The target is small ribosomal subunit protein uS8c from Mesangiospermae, or possibly one domain of it.

Target sequence: MRAPEAANTPLRLVTKGLGLYGKVTMVRVSVLNDALKSMYNAEKRGKRQVMIRPSSKVIIKFLMVMQKHGYIGEFEYVDDHRSGKIVVELNGRLNKCGVISPRFDVGVKEIEGWTARLLPSRQFGYIVLTTSAGIMDHEEARRKNVGGKVLGFFY

Starting minibinder sequence: DKELRRLLEAILRGKEEVLKKGMSKKEREEFFEKFYERHAKKIKRENPKNKKRREELFIFMSTIIKIILDQ

A model of the two together, with the target as the first chain:
Amino acid sequence: MRAPEAANTPLRLVTKGLGLYGKVTMVRVSVLNDALKSMYNAEKRGKRQVMIRPSSKVIIKFLMVMQKHGYIGEFEYVDDHRSGKIVVELNGRLNKCGVISPRFDVGVKEIEGWTARLLPSRQFGYIVLTTSAGIMDHEEARRKNVGGKVLGFFY
Amino acid sequence: DKELRRLLEAILRGKEEVLKKGMSKKEREEFFEKFYERHAKKIKRENPKNKKRREELFIFMSTIIKIILDQ
């Protein structure tokens, strides 16, 4: 009869269906979140390509970080005379990616601690930060001696 | 955002506990299911009038827990 979708949704539904919860939640957090979900789902299904729409500078910068570390192949912007699309080649190396929301502050001295505890290992995965100097991975942020807000992750 | 950081710290301490105790995958899932229940109740108590904030924290908690359990 009624939809039990309220903020007080039973906790077991959320924990038992963590992936399902993300699928049924229609709150549009960001186009970046949609893009990363599409990439994860495509990689999980074994697709060789995925199309991302709309395009945005944030998405492109996130993809550049992923490509730099070899987690995706080439990607190409396609002008459709609307918001644009991006075609991304998938190479089977992307295990997971996503947005972490809401963003939380990480100082330069905290970067190593958070990455070591959150990621699977020191050599596996990256935290992507938005900083005053731009969007970059945690290694670049450390090299540039800048902190920022956590935007997302991939590994 | 002190609430968010405290929640993240609690989750990461939970990860450290399950690794220290050598829990099986099923045991880790049960641990974090109970963890989620406790902290979701706390979030509801501390944020009774802000549905959007509660949903943000629920999503944040589930996202981090899923990252840990997928490892």

All structures and effects described here come from computation, not experiment.

## Mutant 1

Could you tell me whether E9K/E33P makes a weaker binder?

Prediction: Yes, a weaker one. The binder's Glu9 and Glu33 form salt bridges with the target's Arg117 and Lys16, respectively. Neither replacement holds a contact, and the pose shifts. Both lost charge pairs may matter, and proline can also disturb helix 2.

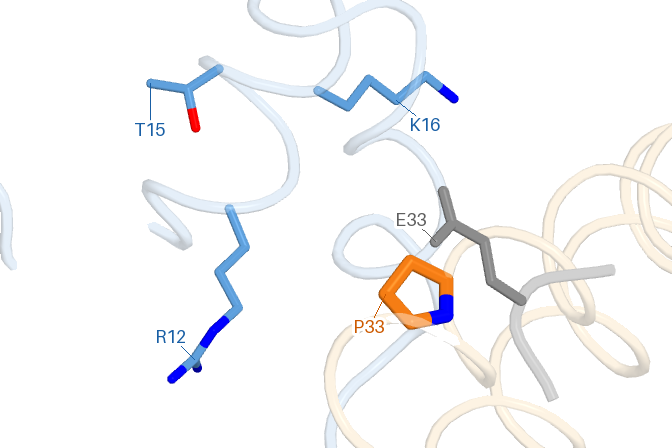
E33P near the target's Arg12, Thr15 and Lys16, with the old side chain gray, the new one orange and target residues blue. Each close-up shows one of several predicted models, with close polar atoms joined by dashes; only those that persist from model to model count as bonds in the text.

## Mutant 2

Does F60E/K66M bind more strongly than the parent sequence?

Prediction: No, binding weakens greatly, and no reliable pose emerges. In helix 3, the binder's Phe60 rests on the target's Ile100, Pro102 and Phe104. A charge on this nonpolar patch probably outweighs any relief from removing the binder's Lys66, which sits near the target's similarly charged Lys96.

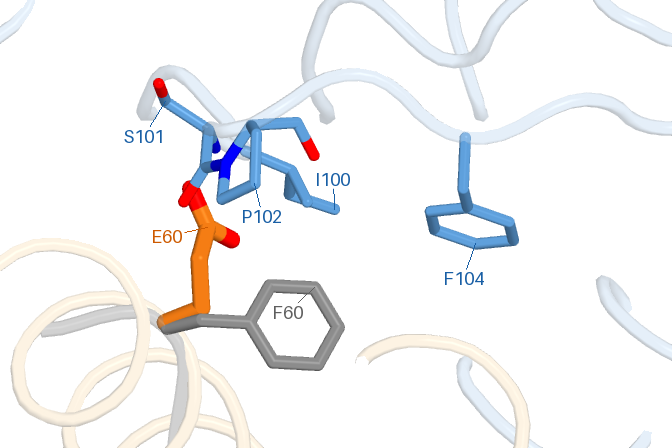
F60E, overlaid on the parent's pose, with target residues Ile100, Ser101, Pro102 and Phe104.

## Mutant 3

If we make E56N/S62I, do we lose affinity?

Prediction: Yes, affinity falls. The binder's Glu56 only grazes the target's Ser101 and Pro102, and its Ser62 grazes Val14 and Leu18. In the shifted pose, Asn56 still brushes Pro102 and Ile62 has no stable partner. Such faint contacts do little to explain the drop.

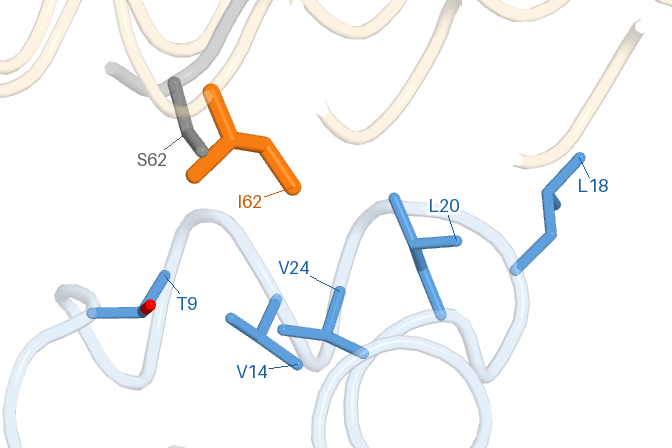
S62I with the target's Thr9, Val14, Leu18, Leu20 and Val24.

## Mutant 4

Might F60I/Q71E weaken the binder?

Prediction: Yes, severely, leaving no dependable pose. Isoleucine keeps binder position 60 nonpolar but may not cover the patch as a flat ring does. The binder's terminal Gln71 hydrogen-bonds to the backbone of target Leu118 and lies against Pro120, and glutamate lacks its amide donor. Either change could be responsible.

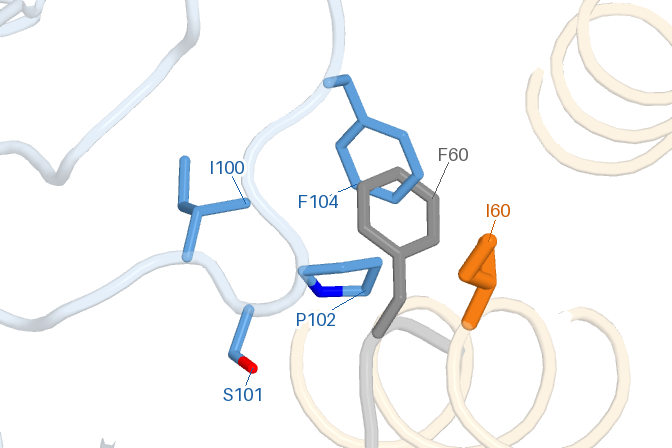
F60I with the target's Ile100, Ser101, Pro102 and Phe104.

## Mutant 5

Does E16R bring about stronger binding?

Prediction: No, binding weakens. Glu16, in the binder's helix 1, pairs with the target's Arg117, whereas arginine finds no partner. The pose shifts and binder Ile67 reaches target Leu118, but this apparently cannot make up for replacing a salt bridge with a like charge.

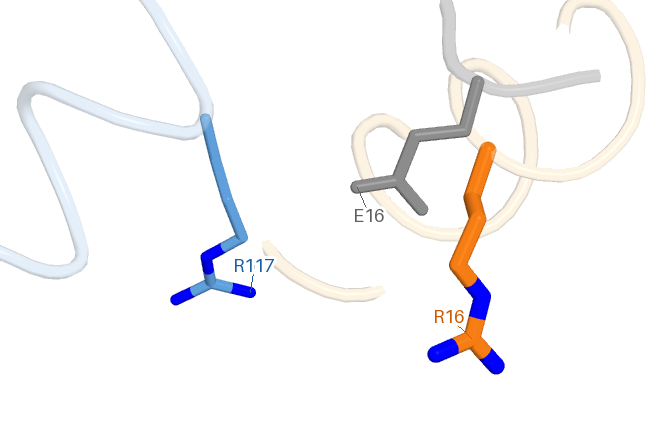
E16R with the target's Arg117.

## Mutant 6

If we make E9Q/K15I, does affinity drop?

Prediction: Yes, steeply, and the pose becomes uncertain. Both binder residues hold the target's Arg117 in the parent sequence, Glu9 by a salt bridge and Lys15 by a hydrogen bond to its backbone. Glutamine has no charge and isoleucine no side-chain donor, so two links to one residue are probably lost together.

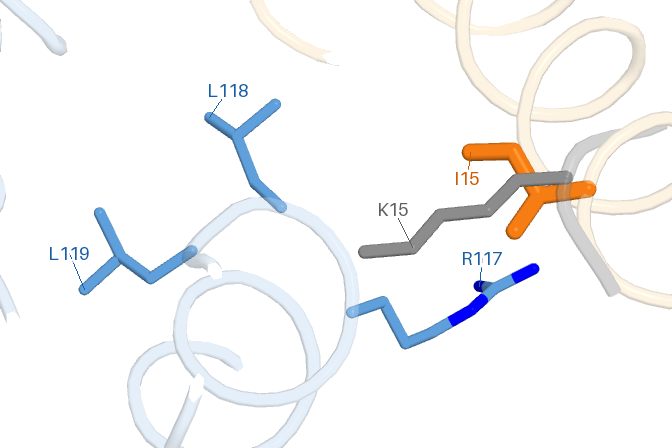
K15I, overlaid on the parent's pose, with the target's Arg117, Leu118 and Leu119.

## Mutant 7

I wonder, does L4F/E37D make a weaker binder?

Prediction: Not weaker, just about equivalent. The binder's Leu4 touches target Pro102 and Phe104, while phenylalanine keeps only Pro102. Position 37 has no steady contact either way. As the pose shifts, target Leu118 gains a backbone hydrogen bond from binder Lys15 but loses binder Ile64, changes that may cancel. The parent sequence stays.

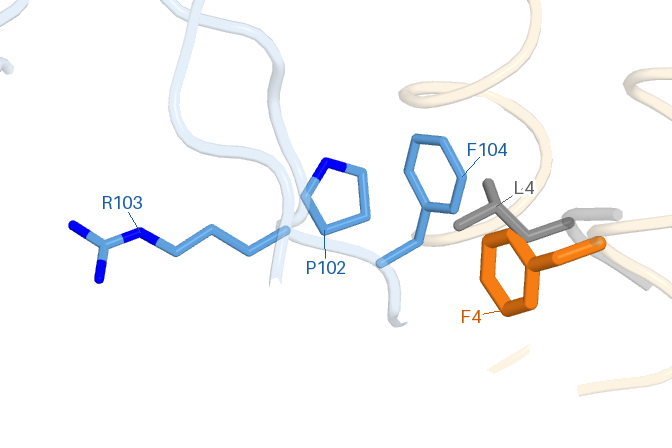
L4F with the target's Pro102, Arg103 and Phe104.

## Mutant 8

Does I65V/Q71F strengthen binding?

Prediction: No, it weakens it. Binder position 65 makes no lasting contact before or after. Phe71 gives up glutamine's hold on target Leu118 and Pro120, the likelier cause, although the shifted pose lets binder Asp70 hydrogen-bond to target Tyr155.

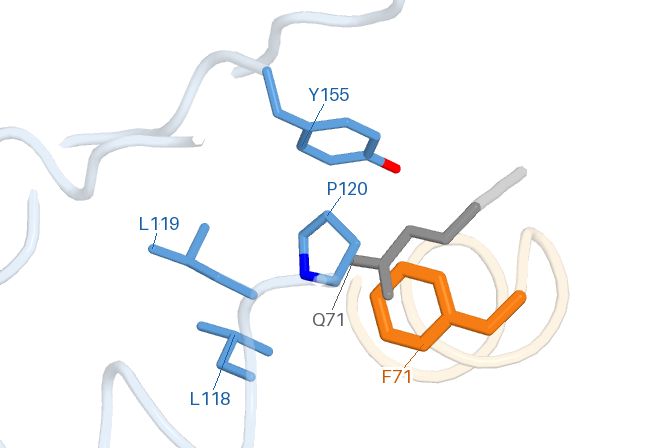
Q71F with the target's Leu118, Leu119, Pro120 and Tyr155.

## Mutant 9

If we make Y36F/I67L, do we lose affinity?

Prediction: No, we gain it. Without its hydroxyl, binder residue 36 moves from target Val14 to Leu20 and Tyr21. Leu67 keeps isoleucine's contact with target Phe153 and adds Tyr155. The new pose also brings binder Phe58 onto target Leu20, and binder Ile59 onto Val24 and Val27. Broader nonpolar packing plausibly explains the gain, though neither mutation can be credited alone. This becomes the parent sequence.

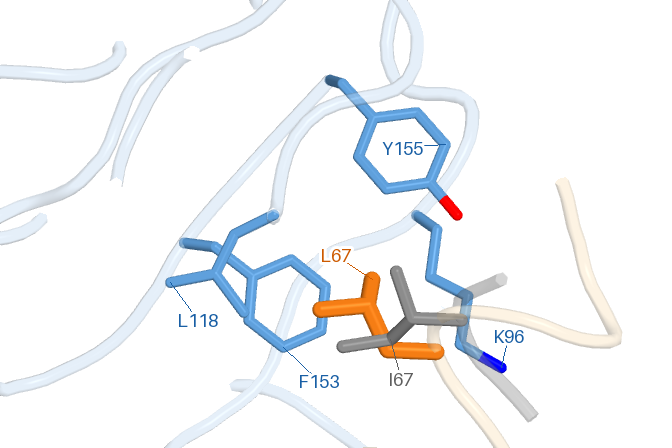
I67L with the target's Lys96, Leu118, Phe153 and Tyr155.

## Mutant 10

Would you say R53K weakens the binder?

Prediction: Yes, it does. Neither arginine nor lysine at this helix 3 position steadily touches the target. The pose shifts and binder Phe60 loses target Ser101, but the contacts do not show why.

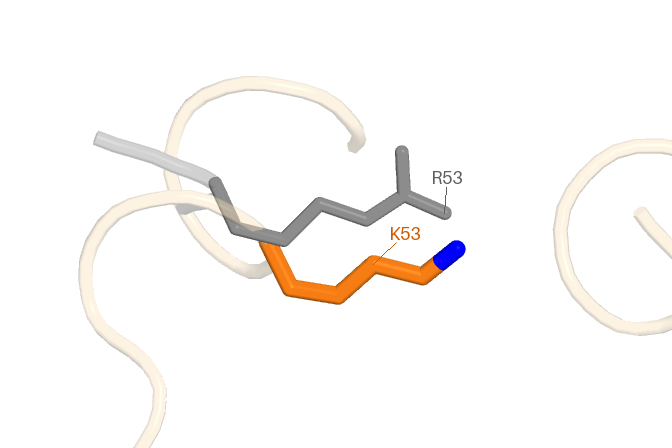
R53K, with no target residue near enough to draw.

## Mutant 11

Does L8I/T63N bind more tightly than the parent sequence?

Prediction: No, less tightly. Binder Ile8 retains leucine's partners, target Phe104 and Trp114, but Asn63 loses threonine's packing on target Ile100. In the shifted pose, binder Phe58, Phe60 and Ile64 lose target Leu20, Ile100 and Leu118, respectively. Looser helix 3 packing seems to outweigh a new hydrogen bond from binder Lys15 to the backbone of target Leu119.

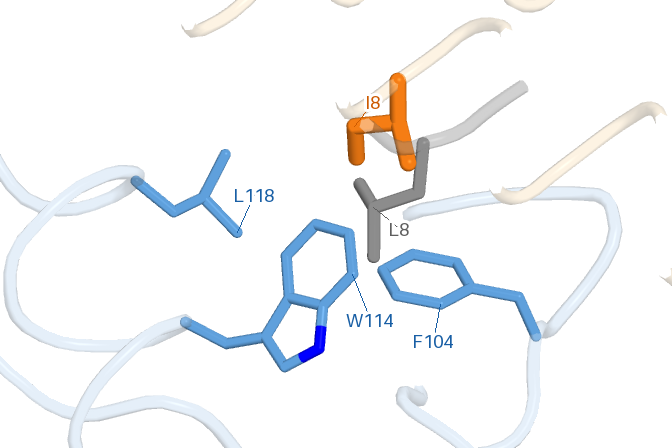
L8I with the target's Phe104, Trp114 and Leu118.

## Mutant 12

Does making F60Y/D70E cost affinity?

Prediction: Yes, a great deal, and no trustworthy pose remains. Tyrosine adds a hydroxyl where binder Phe60 fits against target residues Ile100 to Pro102 and Phe104. Glutamate lengthens binder Asp70, which forms a salt bridge with target Lys96. Both changes look mild, but either could upset a close fit.

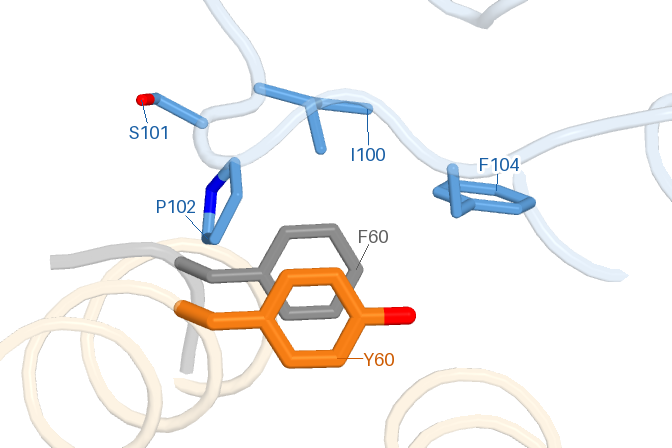
F60Y with the target's Ile100, Ser101, Pro102 and Phe104.

## Mutant 13

Can you tell me whether L8M/S62G makes a weaker binder?

Prediction: Not weaker; stronger, in fact. Binder Met8 keeps target Phe104 and Trp114, while Gly62 only skims Tyr21, where serine packed, and Val24. Binder Arg5 gains target Phe104, and binder Lys15 bonds to the backbone of target Leu119. Flexible methionine may seat helix 1 better, or glycine may free some room. Both mutations join the parent sequence.

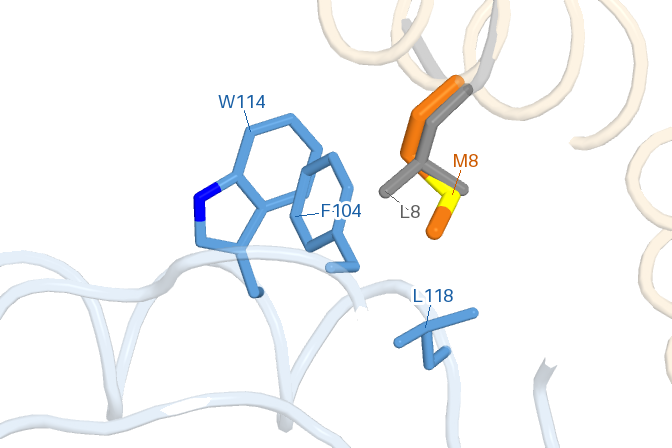
L8M with the target's Phe104, Trp114 and Leu118.

## Mutant 14

Does L12W/F58I give stronger binding?

Prediction: No, far weaker binding. Binder Leu12 nestles against target Trp114, Arg117 and Leu118, but tryptophan keeps only Arg117. Ile58 loses phenylalanine's faint touch on target Val24. The pose shifts, parting binder Met8, Lys15 and Glu16 from target Phe104, Leu119 and Arg117, respectively. The bulky ring probably pries helix 1 out of place.

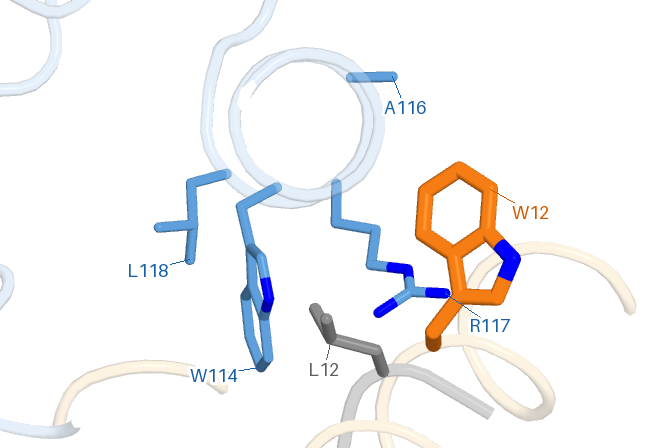
L12W with the target's Trp114, Ala116, Arg117 and Leu118.

## Mutant 15

If we make I64L, do we lose affinity?

Prediction: Yes, affinity falls. Binder Ile64 packs against target Ile100 and Leu118, which leucine hardly reaches, and binder Phe60 loses target Phe104. The two side chains are the same size, so the position of the branch likely matters.

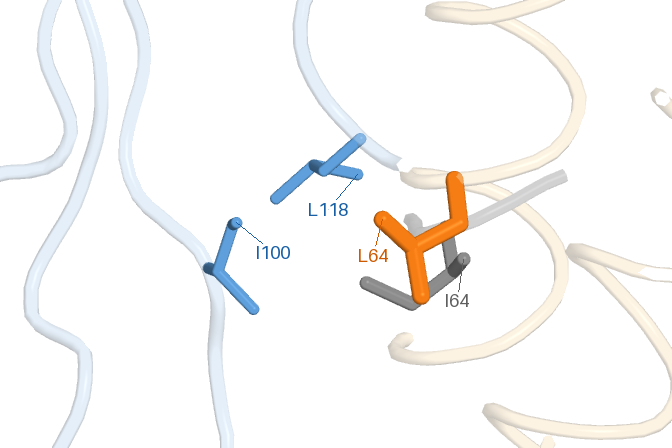
I64L with the target's Ile100 and Leu118.

## Mutant 16

I was wondering whether K66F weakens the binder.

Prediction: No, it strengthens it. Binder Lys66 touches target Thr25 but sits near the positive Lys96. Phenylalanine packs against target Tyr40, Lys96 and Phe153, and its backbone hydrogen-bonds to Lys96. Trading repulsion for aromatic packing probably explains the gain.

The pose shifts too: binder Phe36 swaps target Leu20 for Val14, binder Glu55 and Phe58 gain Thr25 and Leu18, respectively, and binder Ile65 leaves Tyr21. K66F is carried forward.

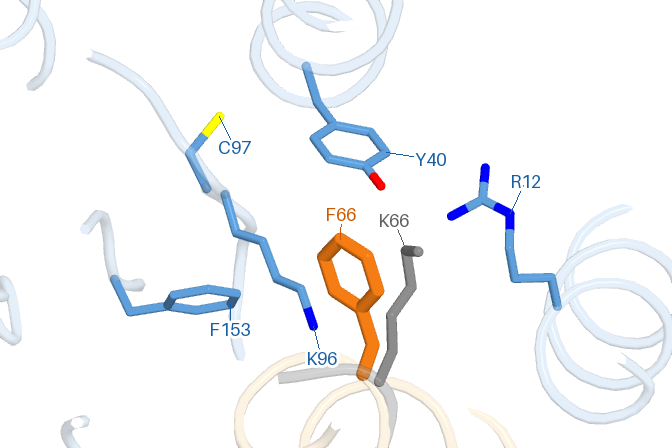
K66F, with the parent overlaid on the new pose, among the target's Arg12, Tyr40, Lys96, Cys97 and Phe153.

## Mutant 17

Does L12I/Q71S bring about stronger binding?

Prediction: No, binding weakens sharply. Binder Ile12 keeps target Arg117 and Leu118 but loses Trp114. Ser71, perhaps too short, gives up target Leu118, Pro120 and Tyr155 and merely brushes Lys96. Binder Glu9 also loses its salt bridge to target Arg117, so both mutations may contribute.

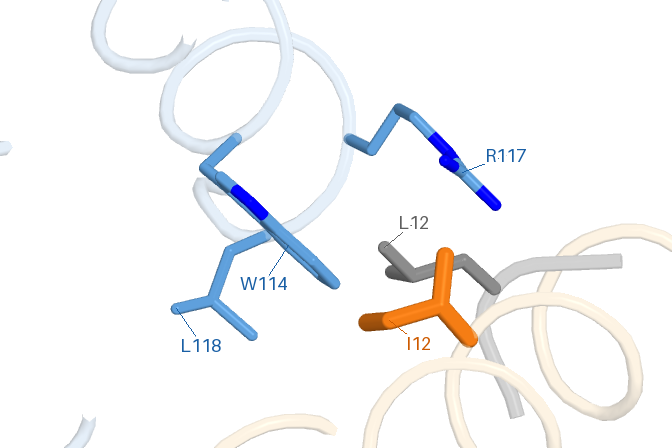
L12I with the target's Trp114, Arg117 and Leu118.

## What the predictions favor

Mutant 16 is the best design overall. It carries L8M/Y36F/S62G/K66F/I67L and is predicted to bind far better than the start, with a confidently modelled interface.

Final sequence: DKELRRLMEAILRGKEEVLKKGMSKKEREEFFEKFFERHAKKIKRENPKNKKRREELFIFMGTIIFLILDQ

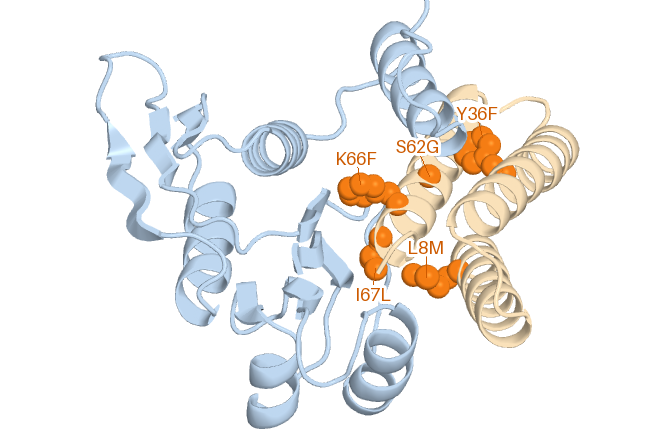
The final complex, with the target pale blue, the binder pale orange and side chains that differ from the start as orange spheres.

On binder helix 1, the predictions favor nonpolar residues against target Phe104 and Trp114, notably Met8 and Leu12. Around these, binder Glu9 and Glu16 pair with target Arg117, Lys15 bonds to its backbone, and Arg5 pairs with target Glu110.

On helix 3, they favor Phe60, Thr63 and Ile64 over the patch around target Ile100, with Phe66 and Leu67 against target Phe153 and its neighbors. The binder's Gln71 adds a hydrogen bond to the backbone of target Leu118.

They disfavor replacing the acids facing target Arg117 with positive residues, a lysine beside target Lys96, and leucine at binder position 64. Every mutant altering binder Leu12, Phe60 or Gln71 also fares worse, although each carries a second mutation, so the case for keeping those three is less direct.